Side-chain preferences of a nanobody at the surface of an ester cyclase

The target is an ester cyclase from Rhodobacterales, or possibly one domain of it, and the binder is a nanobody of 113 residues. All structures and outcomes described here are computed, and none has been confirmed by experiment.

Target sequence: MTNSELLQNFIQAVWINGDLGAVDQLFAPDAGADGLLPDMTLTPEDFKTMVMALLNLVQEPEISLVKMLEDEDWVAMMMRVRAQSQIGPDQISATGQIMARFKDGKIVEVYNHFDFLGLFQQLGLIPHEAVTLCLSGEPLG

Starting design: DVQLQASGGGSVQAGGSLRLSCVASQNNIEDYLFGWYRQVPGSQRERVALIYETNAAYAGSVEGRFTISRDNAKNSIYLQMNNLKPEDSAVYYCRARGKGQYWGQGTQVTVSS

Backbone model:
Amino acid sequence: MTNSELLQNFIQAVWINGDLGAVDQLFAPDAGADGLLPDMTLTPEDFKTMVMALLNLVQEPEISLVKMLEDEDWVAMMMRVRAQSQIGPDQISATGQIMARFKDGKIVEVYNHFDFLGLFQQLGLIPHEAVTLCLSGEPLG
Amino acid sequence: DVQLQASGGGSVQAGGSLRLSCVASQNNIEDYLFGWYRQVPGSQRERVALIYETNAAYAGSVEGRFTISRDNAKNSIYLQMNNLKPEDSAVYYCRARGKGQYWGQGTQVTVSS
């Protein structure tokens, strides 16, 4: 199984199927997830906690692959997530990127860039005008 | 292959309490993500609560009133429902997600005004 296939299967298992045990199977010892919280590397346990919190905010998530690139030990994946809001009637659409380095079929480091701002705006948790206000130099509340 | 048995439903006055139980009748499923869901006829199932290991999350409509917990030694998960409201009336289902996905049969909760 290629590193790209391992990453795709992991994303399906965890985010679509809710199989949080897959985190422990794919992450190498001492591996962590970067880019999900500012200036933090999440342990596998903290990552599973964050996954559960996000799965509680949406229903029926679907992930479509925009692009997958592989270079030696690295896999880069760009994806679009669609889901139903758990806290309102709206559909959610957001994009995300993952860069993961593999060794011996395990993730040894991973970097995430997911559109949490867009997600939380669509969920009604952040004002829709937040980015526009920040671009004009005005603080949010 | 995991069979889930939900129980503990019933009728209660508004402001009352009920405790739902869900027992896995086979296999130790410690790594499963458990949830309670509810459904009113004609609507889709709504996720009420999730638990993985010791971490729990709740729908906003029940936060502060409902508590999900698990007892791995008994292969069971629970939903403690306090300060019940008529809008909590539904059929409640437990669900296990992991290497497989399984649903329990429903248990009816009815809250009268």

Residues are numbered sequentially along each chain, without an antibody numbering scheme. The starting design lays its CDR2 along the target helix that runs through E45 to N56. Binder L50 and A57 rest against target N56, which also forms a hydrogen bond with the backbone of binder Y58. Binder N55 hydrogen-bonds to target T49, Y52 lies against target L20 and K48, and E53 pairs with target K48 while sitting close to the like-charged E45.

At one end of the site, framework residue R47 hydrogen-bonds to the backbone of target L55 and V58 and, through its own backbone, to target Q86. At the other, R97 in CDR3 bonds to the backbone of target I16 and N17, while L33 in CDR1 touches target G18 and M52. Each variant is made from the template, meaning the best design so far, and compared with it.

1. Under E53K and A57G in CDR2, together with Q101N in CDR3, the predicted affinity moves sharply downward. The variant has no reliable placement on the target. Lysine puts a positive charge where glutamate paired with target K48, glycine removes the methyl group that met target N56, and asparagine shortens a residue that only grazed target N17. Any of these could contribute, and the template is unchanged.

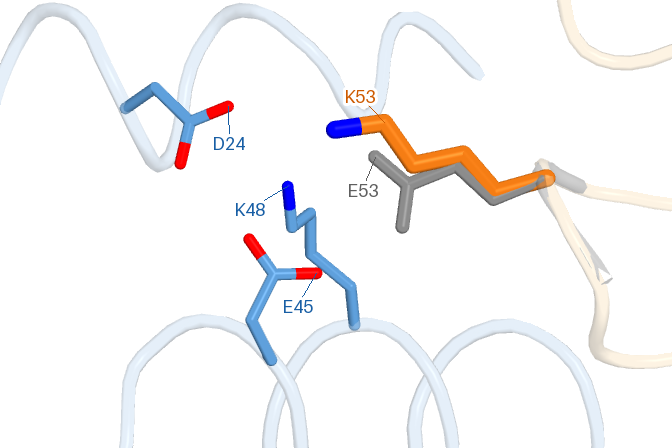
E53K near target D24, E45 and K48, with the variant overlaid on the earlier pose; the old side chain is gray, the new one orange and the target residues blue. Dashes in these pictures mark polar contacts in a single prediction; only those that persist from model to model count as bonds in the text.

2. After R97Q in CDR3, the binder is predicted to bind more tightly. Glutamine keeps the hydrogen bond to the backbone of target N17 and the contact with G18, but gives up the bond to I16. The contacts alone do not explain the gain, although a shorter, neutral donor may be easier to accommodate at this helix end. The variant becomes the template.

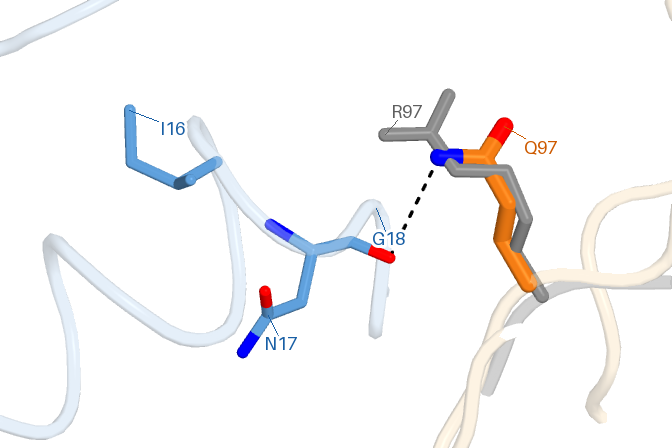
R97Q beside target I16, N17 and G18.

3. The L50N variant is expected to bind the target much less tightly than the template. Leucine at this CDR2 position lay against target N56, and with asparagine no dependable binding mode emerges. A small polar amide is probably a poor substitute for a nonpolar surface against this helix. Leucine stays.

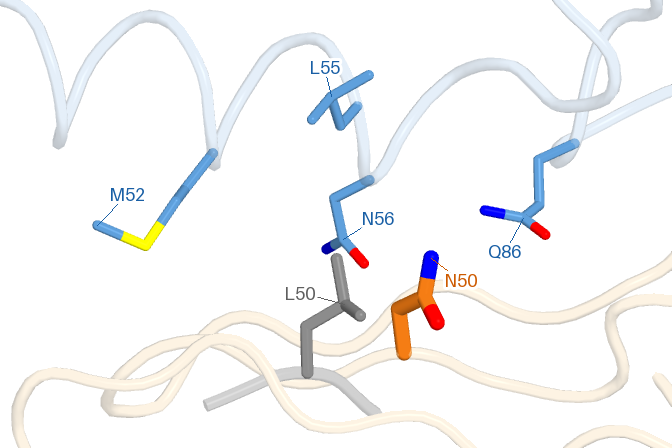
L50N with target M52, L55, N56 and Q86.

4. Under L50F, the modelled affinity moves upward. Phenylalanine retains the contact with target N56 and extends to M52 and L55, while binder L33 gains a contact with target L20. Taken with the asparagine result, this suggests a hydrophobic patch that a large ring covers more fully than leucine does. F50 enters the template.

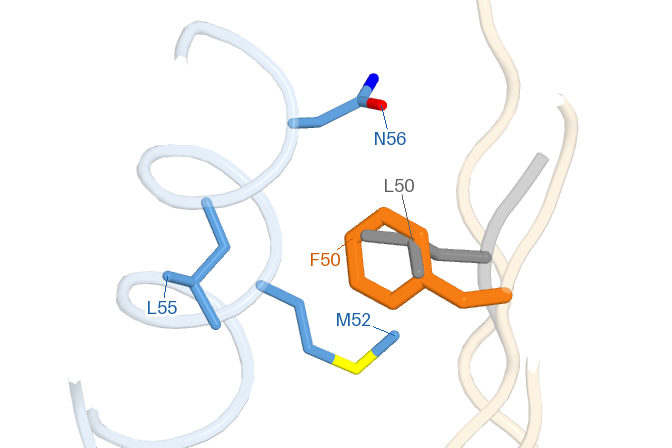
L50F against target M52, L55 and N56.

5. After G98D in CDR3, the binder is predicted to bind far more loosely. The glycine only brushed target N17 and D19, yet its replacement leaves the pose of the complex uncertain. Aspartate could be repelled by D19, but adding any side chain may also crowd the loop or restrict its backbone. The mutation is discarded.

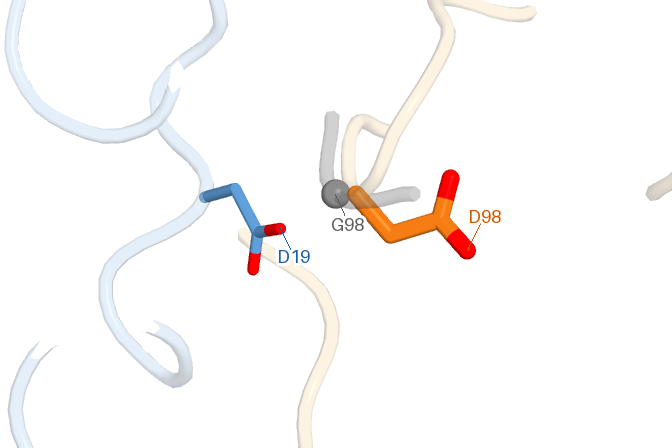
G98D near target D19, with the variant overlaid on the earlier pose.

6. The Y52R variant is expected to bind much more weakly than the template. In the template, this CDR2 tyrosine lies against target L20, K48 and M52 and hydrogen-bonds to the backbone of G21. With arginine, the nanobody cannot be placed with confidence. The likely costs are the loss of a flat ring among nonpolar side chains and a new positive charge near K48. Tyrosine is retained.

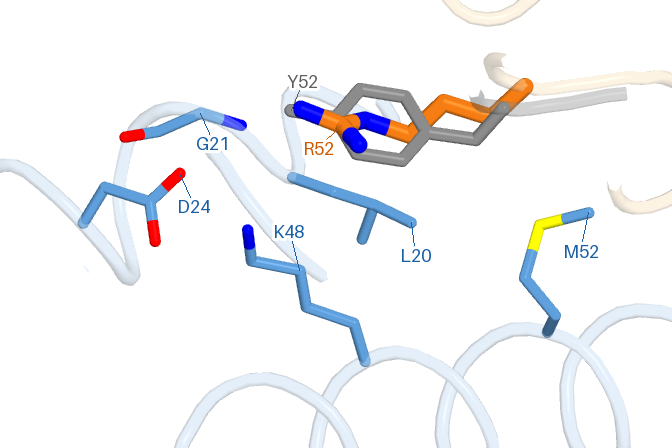
Y52R among target L20, G21, D24, K48 and M52.

7. Under G98S, the predicted affinity falls steeply. Serine is small and neutral, but like aspartate it yields no settled pose. Repulsion from target D19 therefore cannot be the whole explanation at this position, and a need for glycine's compactness or backbone freedom becomes more plausible. The template keeps G98.

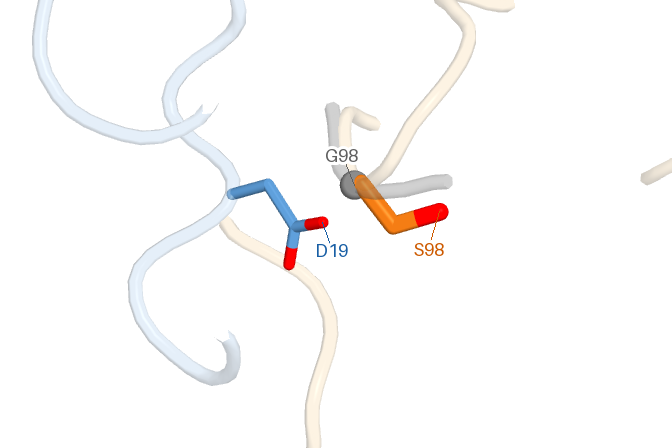
G98S near target D19, with the variant overlaid on the earlier pose.

8. After T54D, A56S and Y58T, all in CDR2, the binder is predicted to bind more tightly. Position 54 has no consistent target contact before or after, position 56 still only skims target M52, and position 58 keeps its backbone hydrogen bond to target N56. Binder Y52 loses its contact with target K48. These contacts do not account for the improvement, and no single mutation can be credited. All three are carried forward.

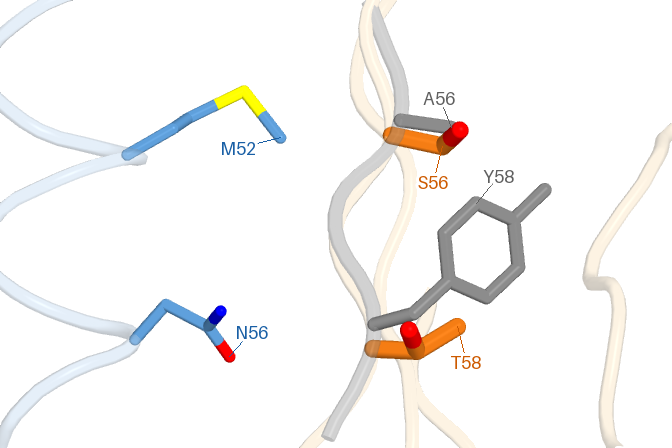
Y58T and A56S with target M52 and N56.

9. The N55I variant is expected to bind the target far less tightly than the template. Asparagine at this CDR2 position hydrogen-bonds to target T49 and touches M52. Isoleucine has no polar side-chain atoms with which to keep that bond, which may be why no credible pose is found. The mutation is not kept.

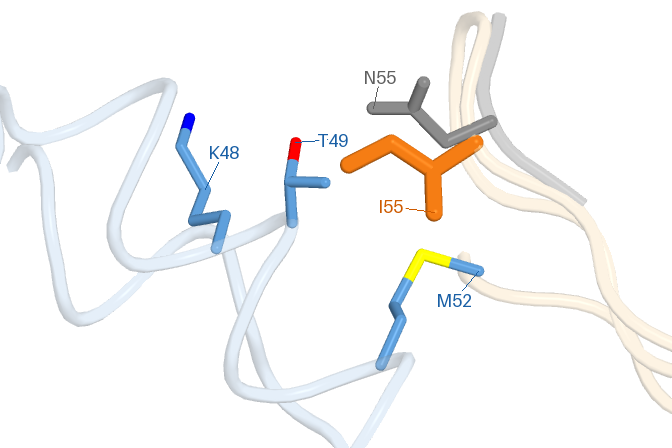
N55I near target K48, T49 and M52, with the variant overlaid on the earlier pose.

10. Under N55R, the computed affinity moves upward. Arginine preserves the hydrogen bond to target T49 and reaches E45, forming a salt bridge with its side chain and a hydrogen bond with its backbone. It also lies along target K48, T49 and M52. A long stem with a charged, hydrogen-bonding tip appears well matched to this mixed surface, and R55 joins the template.

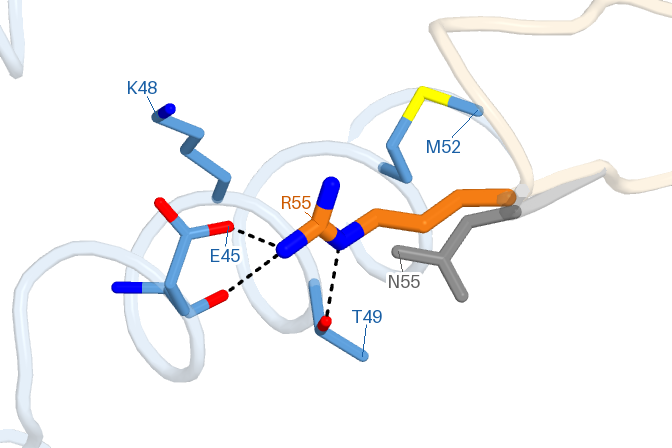
N55R along target E45, K48, T49 and M52.

11. After R55L, the modelled binding is much looser. Leucine still touches target K48 and M52, but the bonds to E45 and T49 disappear, and binder L33 loses contact with target L20. As with isoleucine, nonpolar bulk seems unable to replace the polar interactions here. Arginine remains.

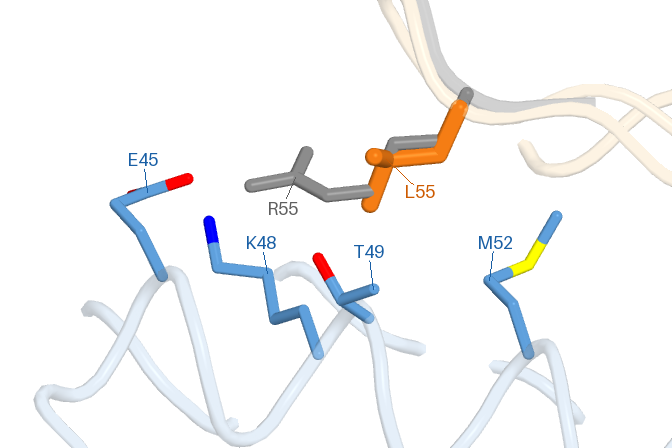
R55L with target E45, K48, T49 and M52.

12. The G98Y variant is expected to bind far more weakly than the template. Tyrosine rests against target D19 and forms a main-chain hydrogen bond with N17. Binder R95 gains a salt bridge to target E60, and Q97 a bond to the backbone of target I16. However, binder L33 loses target L20, R55 no longer lies against T49, and Q101 loses its bond to N17. A side chain at 98 apparently disturbs the surrounding fit by more than these new contacts repay, so glycine stays.

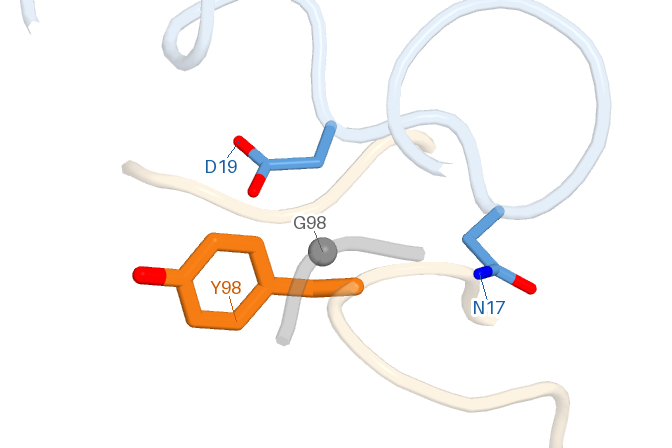
G98Y beside target N17 and D19.

13. Under Q101L in CDR3, the predicted affinity drops sharply. In the template, this glutamine hydrogen-bonds to the backbone of target N17. Leucine cannot do so, and the variant has no well-defined position on the target, suggesting that the bond helps secure CDR3. Q101 is retained.

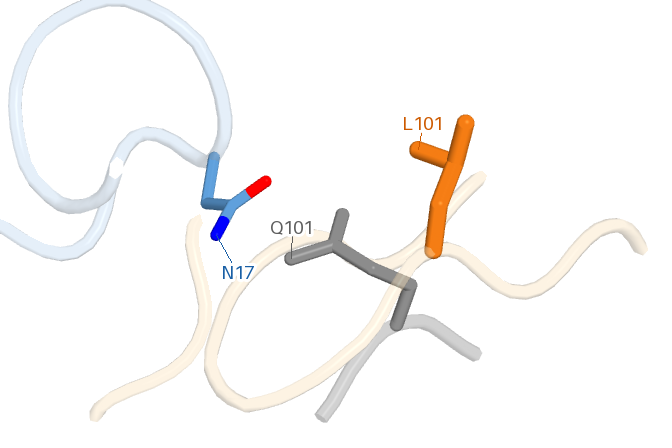
Q101L near target N17.

14. After R55N and S56K in CDR2, with Q97E in CDR3, the binder is predicted to bind far more loosely. No trustworthy pose results. Reverting to N55 gives up the reach to target E45, although earlier templates docked with asparagine there. Lysine adds bulk and charge near target M52, and glutamate lacks the amide that can donate a bond to the backbone of target N17. The effects cannot be separated, and none of the mutations is kept.

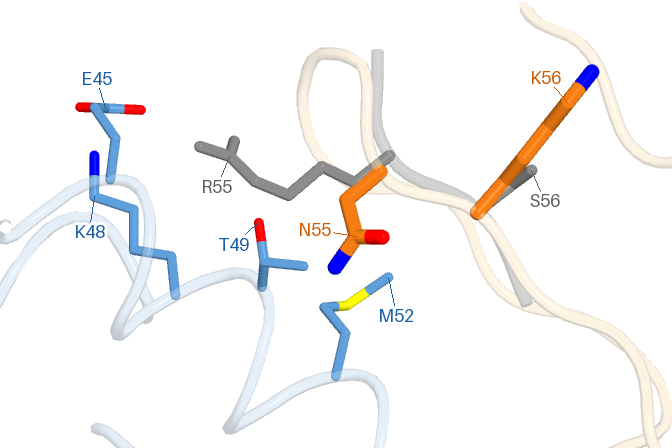
R55N and S56K near target E45, K48, T49 and M52, with the variant overlaid on the earlier pose.

15. The A57M variant is expected to bind the target more tightly than the template. Alanine at this CDR2 position met only target N56, whereas methionine also covers M52 and A53. Its flexible, nonpolar chain probably buries more of the helix face that binder F50 also contacts. The variant becomes the template.

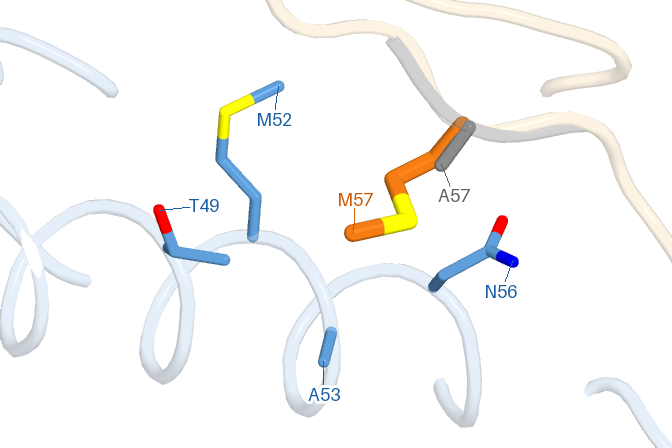
A57M with target T49, M52, A53 and N56.

The best design overall is this last template, which carries L50F, T54D, N55R, A56S, A57M, Y58T and R97Q. It has a confidently modelled interface and is predicted to bind far more tightly than the starting design.

Final design: DVQLQASGGGSVQAGGSLRLSCVASQNNIEDYLFGWYRQVPGSQRERVAFIYEDRSMTAGSVEGRFTISRDNAKNSIYLQMNNLKPEDSAVYYCRAQGKGQYWGQGTQVTVSS

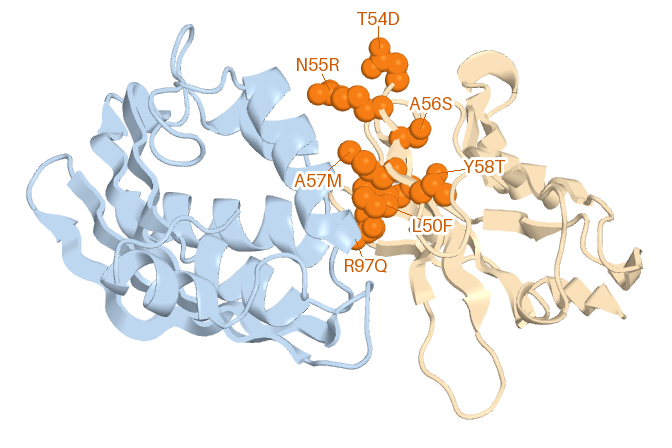
The whole final complex, with the target in pale blue, the binder in pale orange and the side chains that differ from the start as orange spheres.

Against this target, the predictions favor nonpolar coverage around M52, bordered by hydrogen bonds. In the binder, this means an aromatic ring at 50 over target M52, L55 and N56, a long hydrophobic chain at 57 reaching A53, and tyrosine at 52 between L20 and M52. Position 55 does best with arginine, which engages both E45 and T49. In CDR3, neutral glutamine donors at 97 and 101 suit the backbone of target N17. Binder R47 and the backbone of residue 58 also supply hydrogen bonds in both the starting and final designs, although their importance is untested.

The predictions disfavor a small polar residue at 50, arginine at 52, aliphatic residues at 55 and leucine at 101. They also favor leaving glycine at 98, where acidic, small polar and aromatic replacements are all expected to weaken binding greatly, even when they create new contacts.